# Substitutions in a nanobody against carnitinyl-CoA dehydratase

Target, carnitinyl-CoA dehydratase from Actinomycetes: MPFLSSVGDVTELYLGTEGVELDEANPDNRFRLEWIDAVAGLLDRVASEPSKPLVITATGKFFTNGLDVDYVAANASGLPRYLDRVHELYVKLLTLPVPTVAAVNGHAFGAGAMLAVCADVRVMRTERGFWSLPEAALGMPFTRGMSSLIRTRLTDAAATEAMLTSRRYGAADAVAAGIMEEAVEVDGLLDRAREIAAERAPLCGPNLGLIKRGLRQPLIDDLQTTTPPTVL

Starting nanobody, numbered sequentially along the chain: QLQLVESGGGLVQAGGSLRLSCTASGRYLNMGWFRQGPGKEREFVARIVSITGRTYYADSVKGRFTISRDNAKNTLYLQMNSLKSEDTAVYYCAANRQWDDLFDDEDDSWGKGTRVTVSS

This is the structural model for those sequences.
């Protein structure tokens, strides 16, 4: 399960289980309903005392593998509401009243790739892992909110290639495309993310949250549009 | 770890047909068939996205092979028609639970393979 760790002047959100690279119940940090609730609750804690910037990361092979494939396969009629809860999680991260840095330690797929895009800054591990939007290759659509997120946070060229081809981006390719700000070896990844976050620490507070909400209002509106029953 | 059990391999004359099966012990996002011919590297044959039913084929088998899945039996099939000697290989079932559609990850599940021999 996700947890917070305080390290000096930075709060860290880990998307996995404390002290474990692979959780037996959720080894790839998929968006299980319980996981979504846990992350949302931790983001609410950060927002309630917005004194330190946030680094969001995981350990091991996955940043997050995105949607819970078992839930999606078993719950076609519940899928729109499930996606609306994912959108709510994105809005929380996008409007957090502290600077946010994603330290993408491994694979970030689909909804997981989009979670990384919600962070203010993204740095990616060089040795292993892809950022990718596999929906086109899988025969799945994007929601209105997800399309708006990708289009808003990436250049038109990068959003077009990522969404229309399902290309997988390693760290160097992701930086070249403007998807990630920096590529960093794993031994320095977390330290670099902490450094970027700490530099922005003076900006923490409710006013930053108001600025983010204004900056991102059209995207927030799209994410808050109820997902129609026929999304799949 | 997921278990994959292939069956249905055998000896068949050129122009003939075989149907391969792969029974899985769990739920997957992607399932597929790969093959390795004598002295060759393992190559992609076909895959199916279990949620959407979308299929992909290698150019060398398009129109001759059909991949399908029986969700109730948790079984993947490969119907191989108009077989050629070049189709002689060990055929491997593969599965993953990742949202990406590639089978290049060390955590992907692989069966032990079933041999198909196509004689002239």
């Amino acid at each position: 399960m996700p947890f917070l760790s305080s390290v000096g002047d930075v709060t860290e959100l880990y998307l996995g289980t404390e002290g474990v690279e692979l959780d037996e119940a959720n080894p790839d940090n998929r968006f299980r309903l319980e996981w979504i609730d846990a992350v949302a609750g931790l983001l609410d804690r950060v927002a309630s005392e917005p004194s330190k910037p946030l680094v969001i990361t995981a350990t091991g092979k996955f940043f997050t593998n995105g949607l819970d494939v078992d839930y999606v396969a078993a719950n076609a009629s519940g899928l729109p509401r499930y996606l609306d809860r994912v959108h709510e999680l994105y809005v929380k991260l996008l409007t957090l009243p502290v600077p946010t840095v994603a330290a993408v330690n491994g694979h970030a797929f689909g909804a997981g790739a989009m979670l990384a895009v919600c962070a203010d800054v993204r740095v990616m591990r060089t040795e292993r892992g892809f950022w990718s939007l596999p929906e086109a290759a899988l025969g799945m659509p994007f929601t209105r909110g997800m399309s708006s997120l990708i289009r808003t946070r990436l250049t038109d060229a990068a959003a077009t290639e990522a969404m229309l081809t399902s290309r997988r981006y390693g760290a160097a390719d992701a930086v070249a495309a403007g998807i990630m700000e920096e590529a960093v070896e794993v031994d320095g990844l977390l330290d670099r993310a902490r450094e970027i976050a700490a530099e922005r620490a003076p900006l923490c507070g409710p006013n930053l949250g108001l600025i983010k909400r204004g900056l991102r209002q059209p995207l927030i509106d799209d994410l808050q549009t109820t997902t129609p029953p026929t999304v799949l | 770890q997921l278990q994959l059990v292939e069956s249905g391999g055998g000896l068949v004359q050129a122009g003939g047909s075989l149907r391969l099966s792969c029974t899985a012990s769990g739920r997957y996002l992607n399932m597929g068939w790969f093959r390795q011919g004598p002295g060759k590297e393992r190559e992609f044959v076909a895959r199916i996205v279990s949620i959407t039913g979308r299929t992909y084929y290698a150019d060398s088998v398009k129109g001759r092979f059909t991949i399908s899945r029986d969700n109730a039996k948790n079984t993947l099939y490969l119907q191989m028609n108009s077989l050629k000697s070049e189709d002689t290989a060990v055929y491997y079932c593969a599965a993953n639970r990742q949202w990406d559609d590639l089978f290049d990850d060390e955590d992907d599940s692989w069966g032990k393979g079933t041999r198909v021999t196509v004689s002239s």

All structures and binding outcomes here are predictions from modeled complexes, not measurements.

## Candidate 1: V49->E

If I introduce V49->E into the starting binder, does predicted binding go down?

Result: Yes, it drops sharply. Binder V49 rests against target L138, whereas the glutamate variant has no reliable modeled pose. A charge is probably costly beside this nonpolar leucine. The starting design remains the reference, the best design so far, on which each candidate is built and against which it is judged.

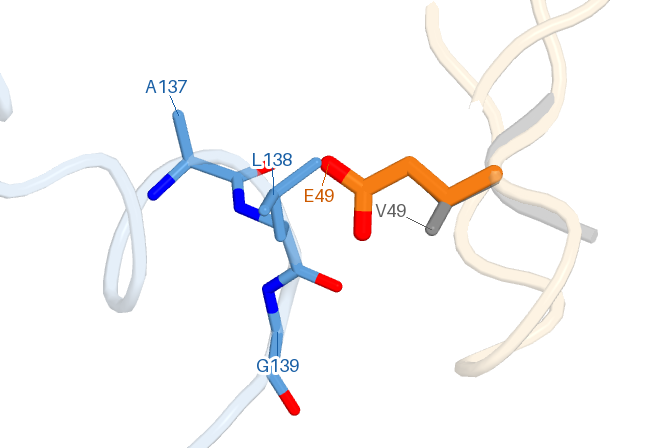
V49->E laid onto the earlier pose, with the old side chain gray, the new one orange and target A137, L138 and G139 blue. These views use one predicted model apiece and draw its polar contacts as dashes; a bond that most other predictions lack is treated as absent in the text.

## Candidate 2: W99->Y

Does W99->Y impair predicted binding to the target?

Result: Yes, it is impaired. Binder W99 lies against target N65, G66, L67, V69, L138 and M140 and hydrogen-bonds to the backbones of N65 and L67. Tyrosine keeps the bond from its own backbone to target N65 and reaches F109 and P134, but loses the side-chain hydrogen bonds and the packing on L67 and M140. Binder R97 also loses its salt bridge to target D70. An aromatic ring alone seems insufficient, and W99 stays.

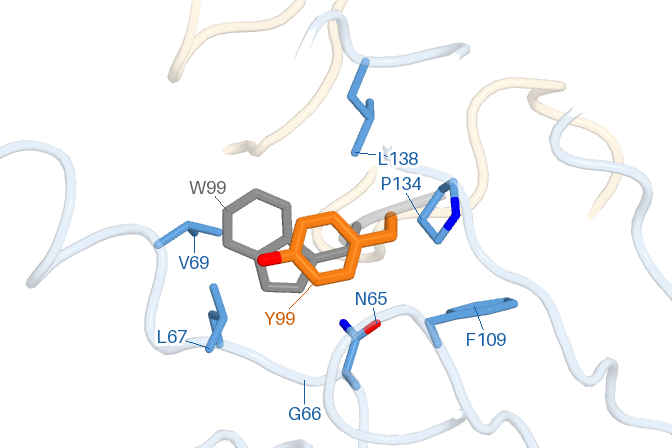
W99->Y among target N65, G66, L67, V69, F109, P134 and L138.

## Candidate 3: N30->F

Is the N30->F variant worth synthesizing if my goal is tighter binding?

Result: No, it is predicted to bind worse. Binder N30 only grazes target L138, and the phenylalanine variant cannot be placed with confidence. The ring may crowd its neighbors, but so faint a contact does not explain the loss. The reference keeps N30.

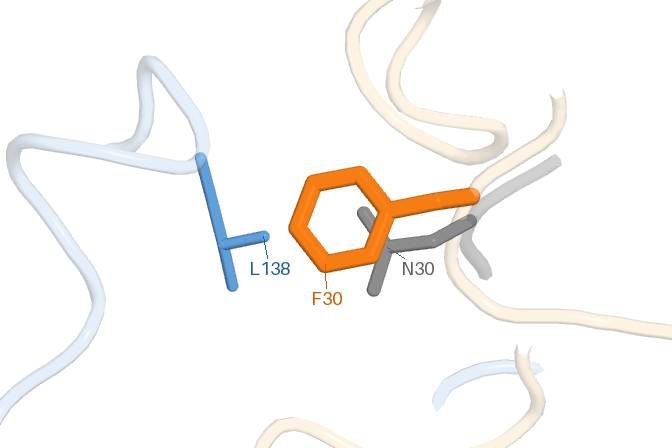
N30->F beside target L138.

## Candidate 4: R54->D

Does R54->D represent an improvement in predicted binding?

Result: No, a large regression. Binder R54 donates a hydrogen bond to the backbone of target A136. Aspartate cannot do this, and no dependable pose emerges for the variant. Its negative charge may sit poorly near the target's backbone carbonyl oxygens. The substitution is discarded.

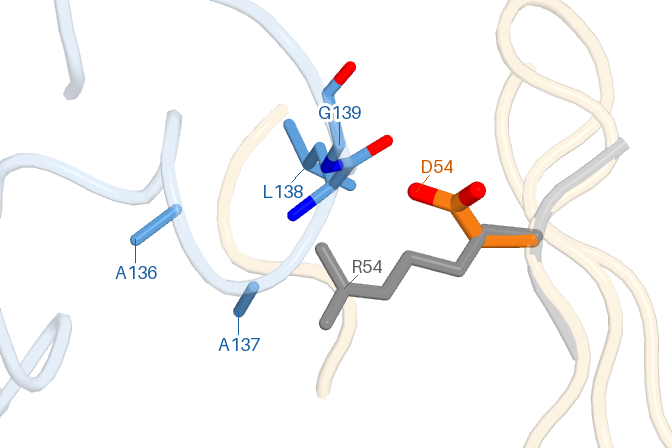
R54->D laid onto the earlier pose, near target A136, A137, L138 and G139.

## Candidate 5: L29->V

If I introduce L29->V, does predicted binding go down?

Result: No, it goes up. Binder L29 touches target V69, while valine touches both V69 and L138. Binder R47 and Y56 gain hydrogen bonds to the backbones of target A137 and G139, respectively, and binder D101 settles against A137.

In exchange, binder R27 loses its salt bridge to target D70, and the side chains of binder R54 and W99 lose their bonds to the backbones of target A136 and N65. The shorter, branched valine may let the binder seat better on this nonpolar patch. This candidate becomes the reference.

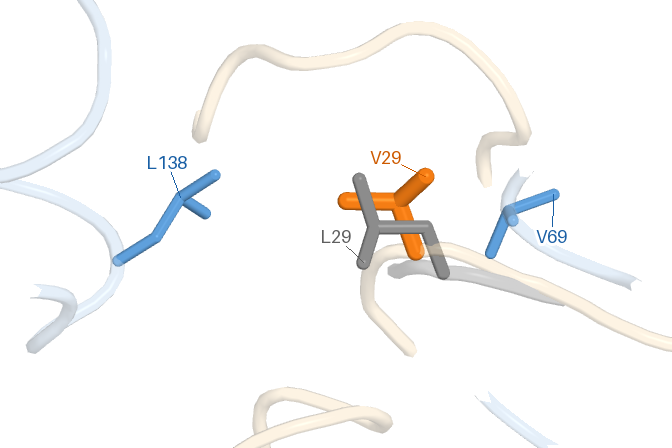
L29->V with target V69 and L138.

## Candidate 6: D107->H

Does D107->H impair modeled binding?

Result: Yes, severely. Binder D107 forms a salt bridge with target K61, and with histidine the binder's placement becomes uncertain. Histidine is mostly neutral, so the missing attraction to lysine is a likely cause. D107 is retained.

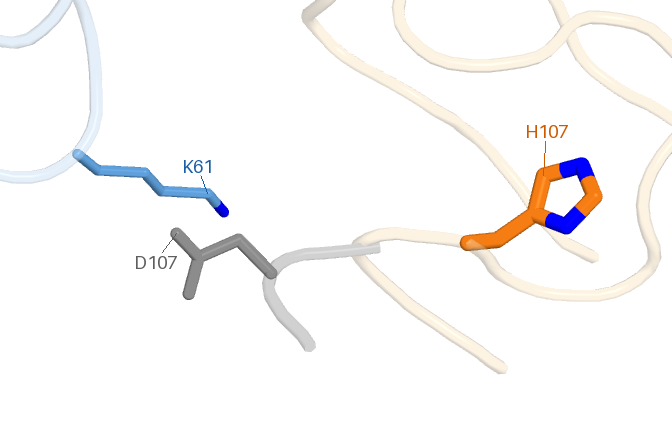
D107->H laid onto the earlier pose, beside target K61.

## Candidate 7: V49->K

Is V49->K worth making if I want tighter binding?

Result: No, it is expected to bind far worse. Lysine replaces the binder valine that leans on target L138, and no convincing complex results. Since glutamate also fares badly here, the position seems to need a compact nonpolar side chain rather than a charge of either sign. The reference is unchanged.

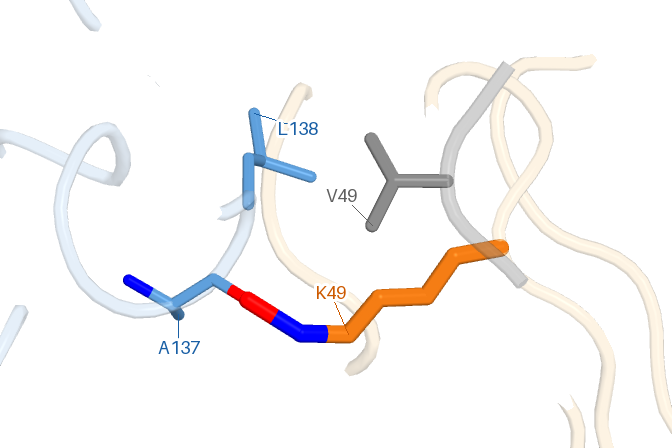
V49->K near target A137 and L138.

## Candidate 8: W99->S

Does W99->S improve computed binding?

Result: No, it is a large step back. Serine hydrogen-bonds to the backbone of target N65 and touches F109, but gives up tryptophan's packing against N65, L67, V69, L138 and M140. Binder V29 parts from target L138, and binder R47 and Y56 lose their bonds to target A137 and G139.

New contacts from binder R97 to target R30 and binder D100 to target R168 do not compensate. Serine probably leaves much of tryptophan's pocket empty, and W99 stays.

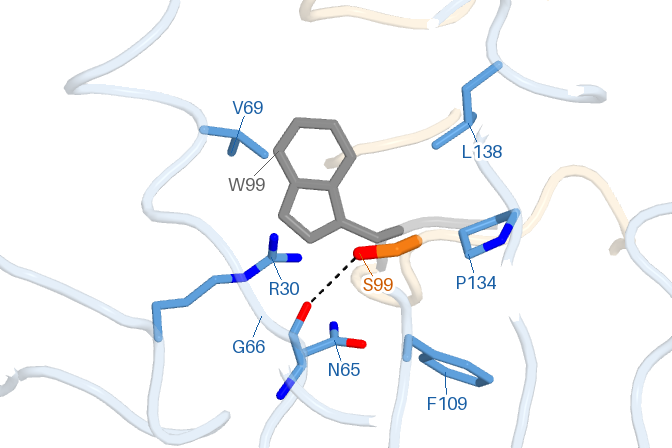
W99->S among target R30, N65, G66, V69, F109, P134 and L138.

## Candidate 9: W99->N

If I introduce W99->N, does predicted binding fall?

Result: Yes, it drops. Asparagine hydrogen-bonds to the backbones of target N65 and L67, but its packing is confined to N65. Binder V29 loses contact with target V69 and L138, although binder R27 regains its salt bridge to target D70.

Together, the tyrosine, serine and asparagine variants suggest that this site wants both a broad nonpolar surface and a well-placed hydrogen-bond donor. Tryptophan supplies both and remains in the reference.

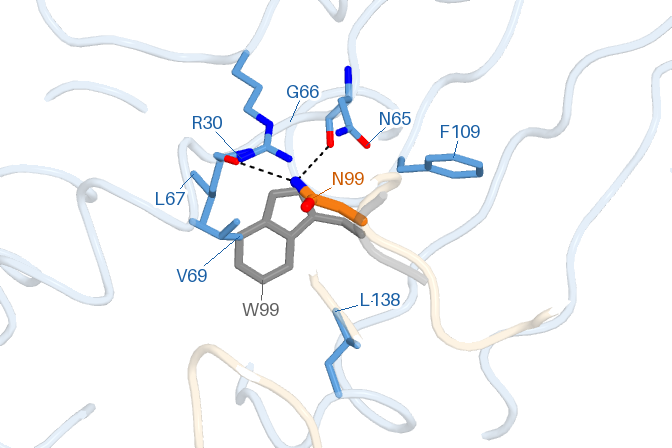
W99->N among target R30, N65, G66, L67, V69, F109 and L138.

## Candidate 10: Y28->R

Does Y28->R weaken predicted binding?

Result: Yes, greatly. Binder Y28 only brushes target V69, and arginine is similarly marginal against V69, D70 and A73. Elsewhere, binder V29 loses target V69 and binder R97 loses its salt bridge to target D70, while binder I51 and W99 gain some packing.

The direct contacts do not explain so large a loss. Tyrosine may help shape the binder's own loop, and it is kept.

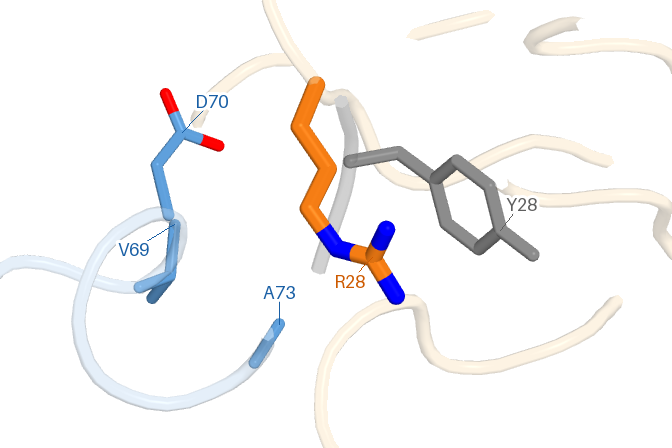
Y28->R near target V69, D70 and A73.

## Candidate 11: D107->K

Is D107->K worth synthesizing for tighter binding?

Result: No, it is predicted to bind much worse. The salt bridge from binder D107 to target K61 is no longer possible, and the variant finds no trustworthy pose. Lysine may repel K61, but histidine also does badly here, so losing the negative charge is the likely common cause. D107 stays.

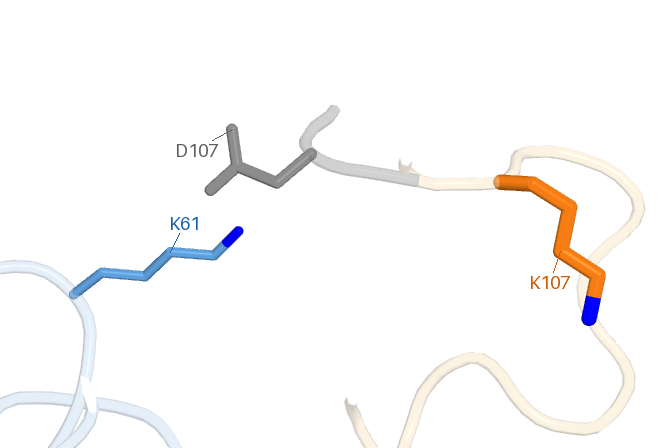
D107->K laid onto the earlier pose, beside target K61.

## Candidate 12: I51->L

Does I51->L represent an improvement in modeled binding?

Result: No; it is about the same. Binder I51 contacts target V72 and M140, while leucine contacts V72 and A73. Binder T52 gains packing on target G139 and binder R54 bonds to target A136 again, but binder R47 and Y56 lose their bonds to target A137 and G139. These exchanges appear to balance, so the reference keeps I51.

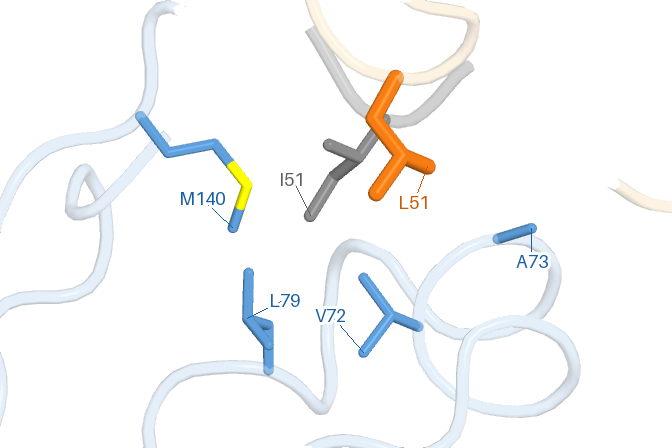
I51->L with target V72, A73, L79 and M140.

## Candidate 13: L102->R

If I introduce L102->R, does computed binding go down?

Result: No, it rises. Binder L102 lies against target R168. Arginine preserves that packing while bringing like charges close together, and binder Y56 loses its bond to the backbone of target G139.

These contacts do not account for the gain. Arginines can stack, and the binder's nearby D100 and D104 might offset the repulsion, but this is conjecture. The new reference carries L29->V and L102->R.

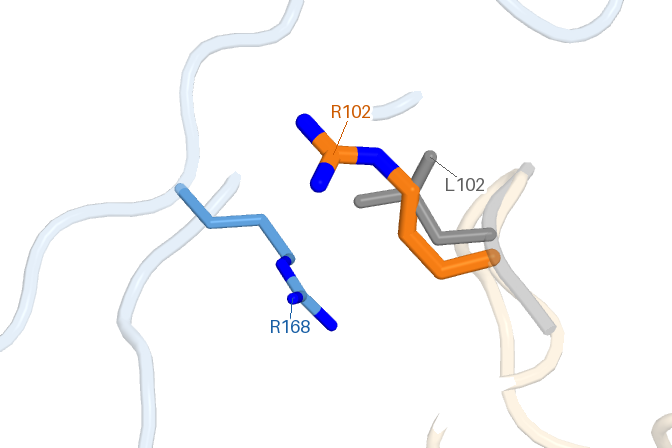
L102->R beside target R168.

## Candidate 14: D104->S

Does D104->S impair predicted binding?

Result: Yes, it does. Binder D104 forms a salt bridge with target R168, whereas serine makes no lasting contact with the target. Binder D105 also loses its salt bridge to target K61, though binder T52 gains contact with target G139. The negative charge appears useful against this basic region, and D104 is retained.

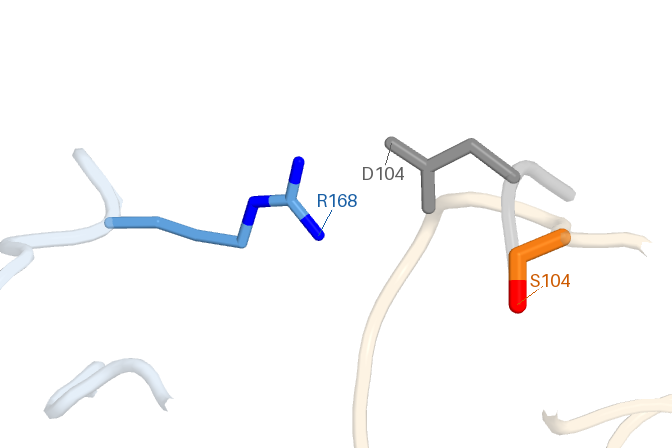
D104->S beside target R168.

## Candidate 15: R54->I

Is R54->I worth making if my goal is tighter binding?

Result: Probably not; predicted binding looks unchanged. In this reference, binder R54 simply rests against target G139, and isoleucine does the same. Arginine is thus dispensable here, which suggests that aspartate's earlier penalty comes from its negative charge, although that comparison uses a different reference. R54 stays.

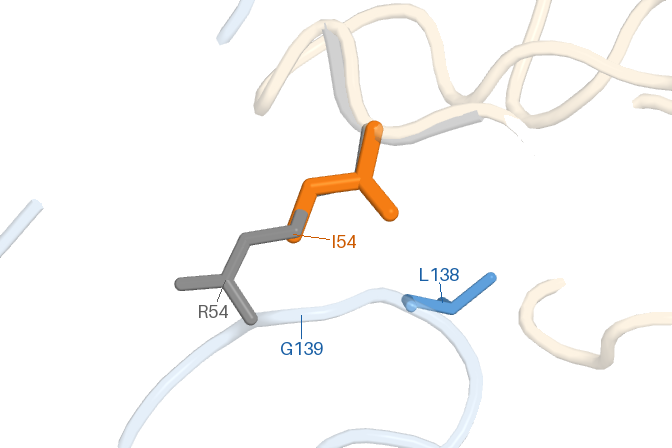
R54->I near target L138 and G139.

## Candidate 16: T52->S

Does T52->S improve expected binding?

Result: No; it is neither clearly better nor worse. Both binder side chains hydrogen-bond to the backbone of target L138, and serine also touches G139. The shared hydroxyl seems sufficient, with threonine's methyl group adding little. The reference keeps T52.

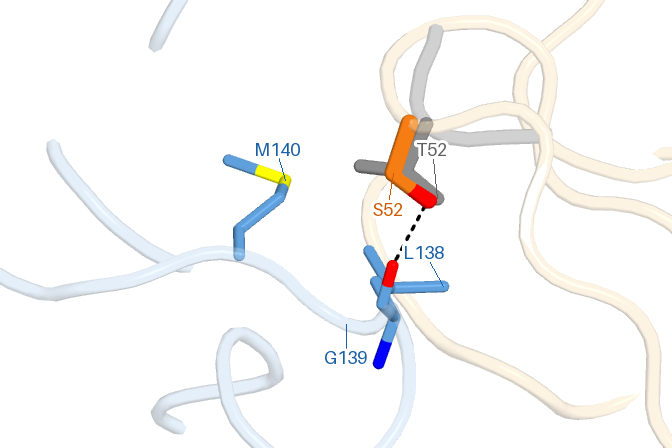
T52->S with target L138, G139 and M140.

## Candidate 17: Q98->N

If I introduce Q98->N, does predicted binding go down?

Result: No, it goes up. Like binder Q98, asparagine lies against target F62 and F109, and it adds a hydrogen bond to target N65. Binder W99 shifts some packing from target N65 to G66, and binder D100 leaves target F109. The shorter side chain probably positions its amide better for bonding while preserving the aromatic contacts. This candidate becomes the reference.

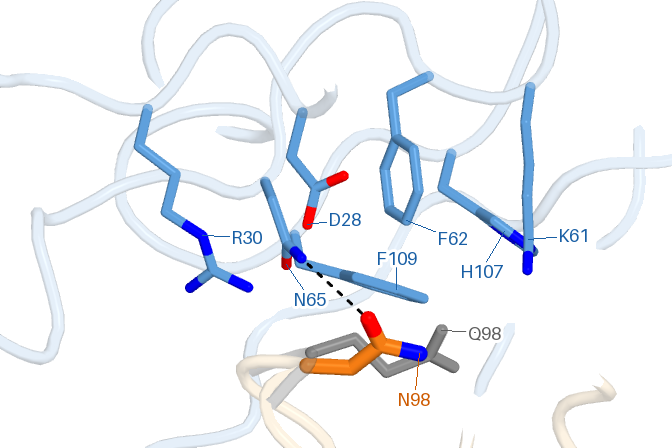
Q98->N among target D28, R30, K61, F62, N65, H107 and F109.

## The design with L29->V, L102->R and Q98->N

The best design overall combines these substitutions. It is predicted to bind far better than the starting nanobody, and its interface is modeled with confidence.

Final sequence: QLQLVESGGGLVQAGGSLRLSCTASGRYVNMGWFRQGPGKEREFVARIVSITGRTYYADSVKGRFTISRDNAKNTLYLQMNSLKSEDTAVYYCAANRNWDDRFDDEDDSWGKGTRVTVSS

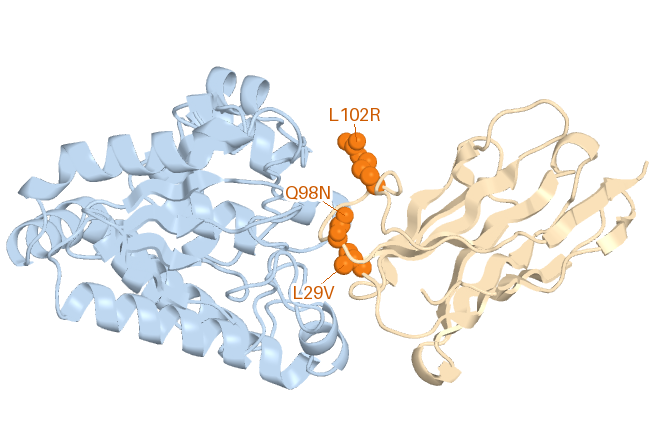
The whole final complex, with the target pale blue, the binder pale orange and the side chains from L29->V, L102->R and Q98->N as orange spheres.

## What this target wants from a binder

The predictions favor a nonpolar center built around binder W99, which covers target G66, L67, V69, L138 and M140 and bonds to the backbone of L67. Compact valines suit binder positions 29 and 49, both against target L138, and either isoleucine or leucine serves at 51 against target V72. At binder position 98, asparagine combines contact with target F62 and F109 with a hydrogen bond to N65.

Around this center, binder R47, T52 and Y56 bond to the target backbone at A137 and L138, with serine an acceptable alternative at 52. Acidic side chains are favored opposite the target's basic residues: binder D100 and D104 pair with target R168, and binder D105 and D107 with target K61, though only D104 and D107 are tested directly. Arginine is preferred to leucine at binder position 102, for reasons the contacts leave open.

In the binder, the predictions argue against replacing W99, placing a charge at 49 or aspartate at 54, and removing the acids at 104 or 107. They also disfavor Y28->R and N30->F, so a residue that hardly meets the target is not necessarily free to change.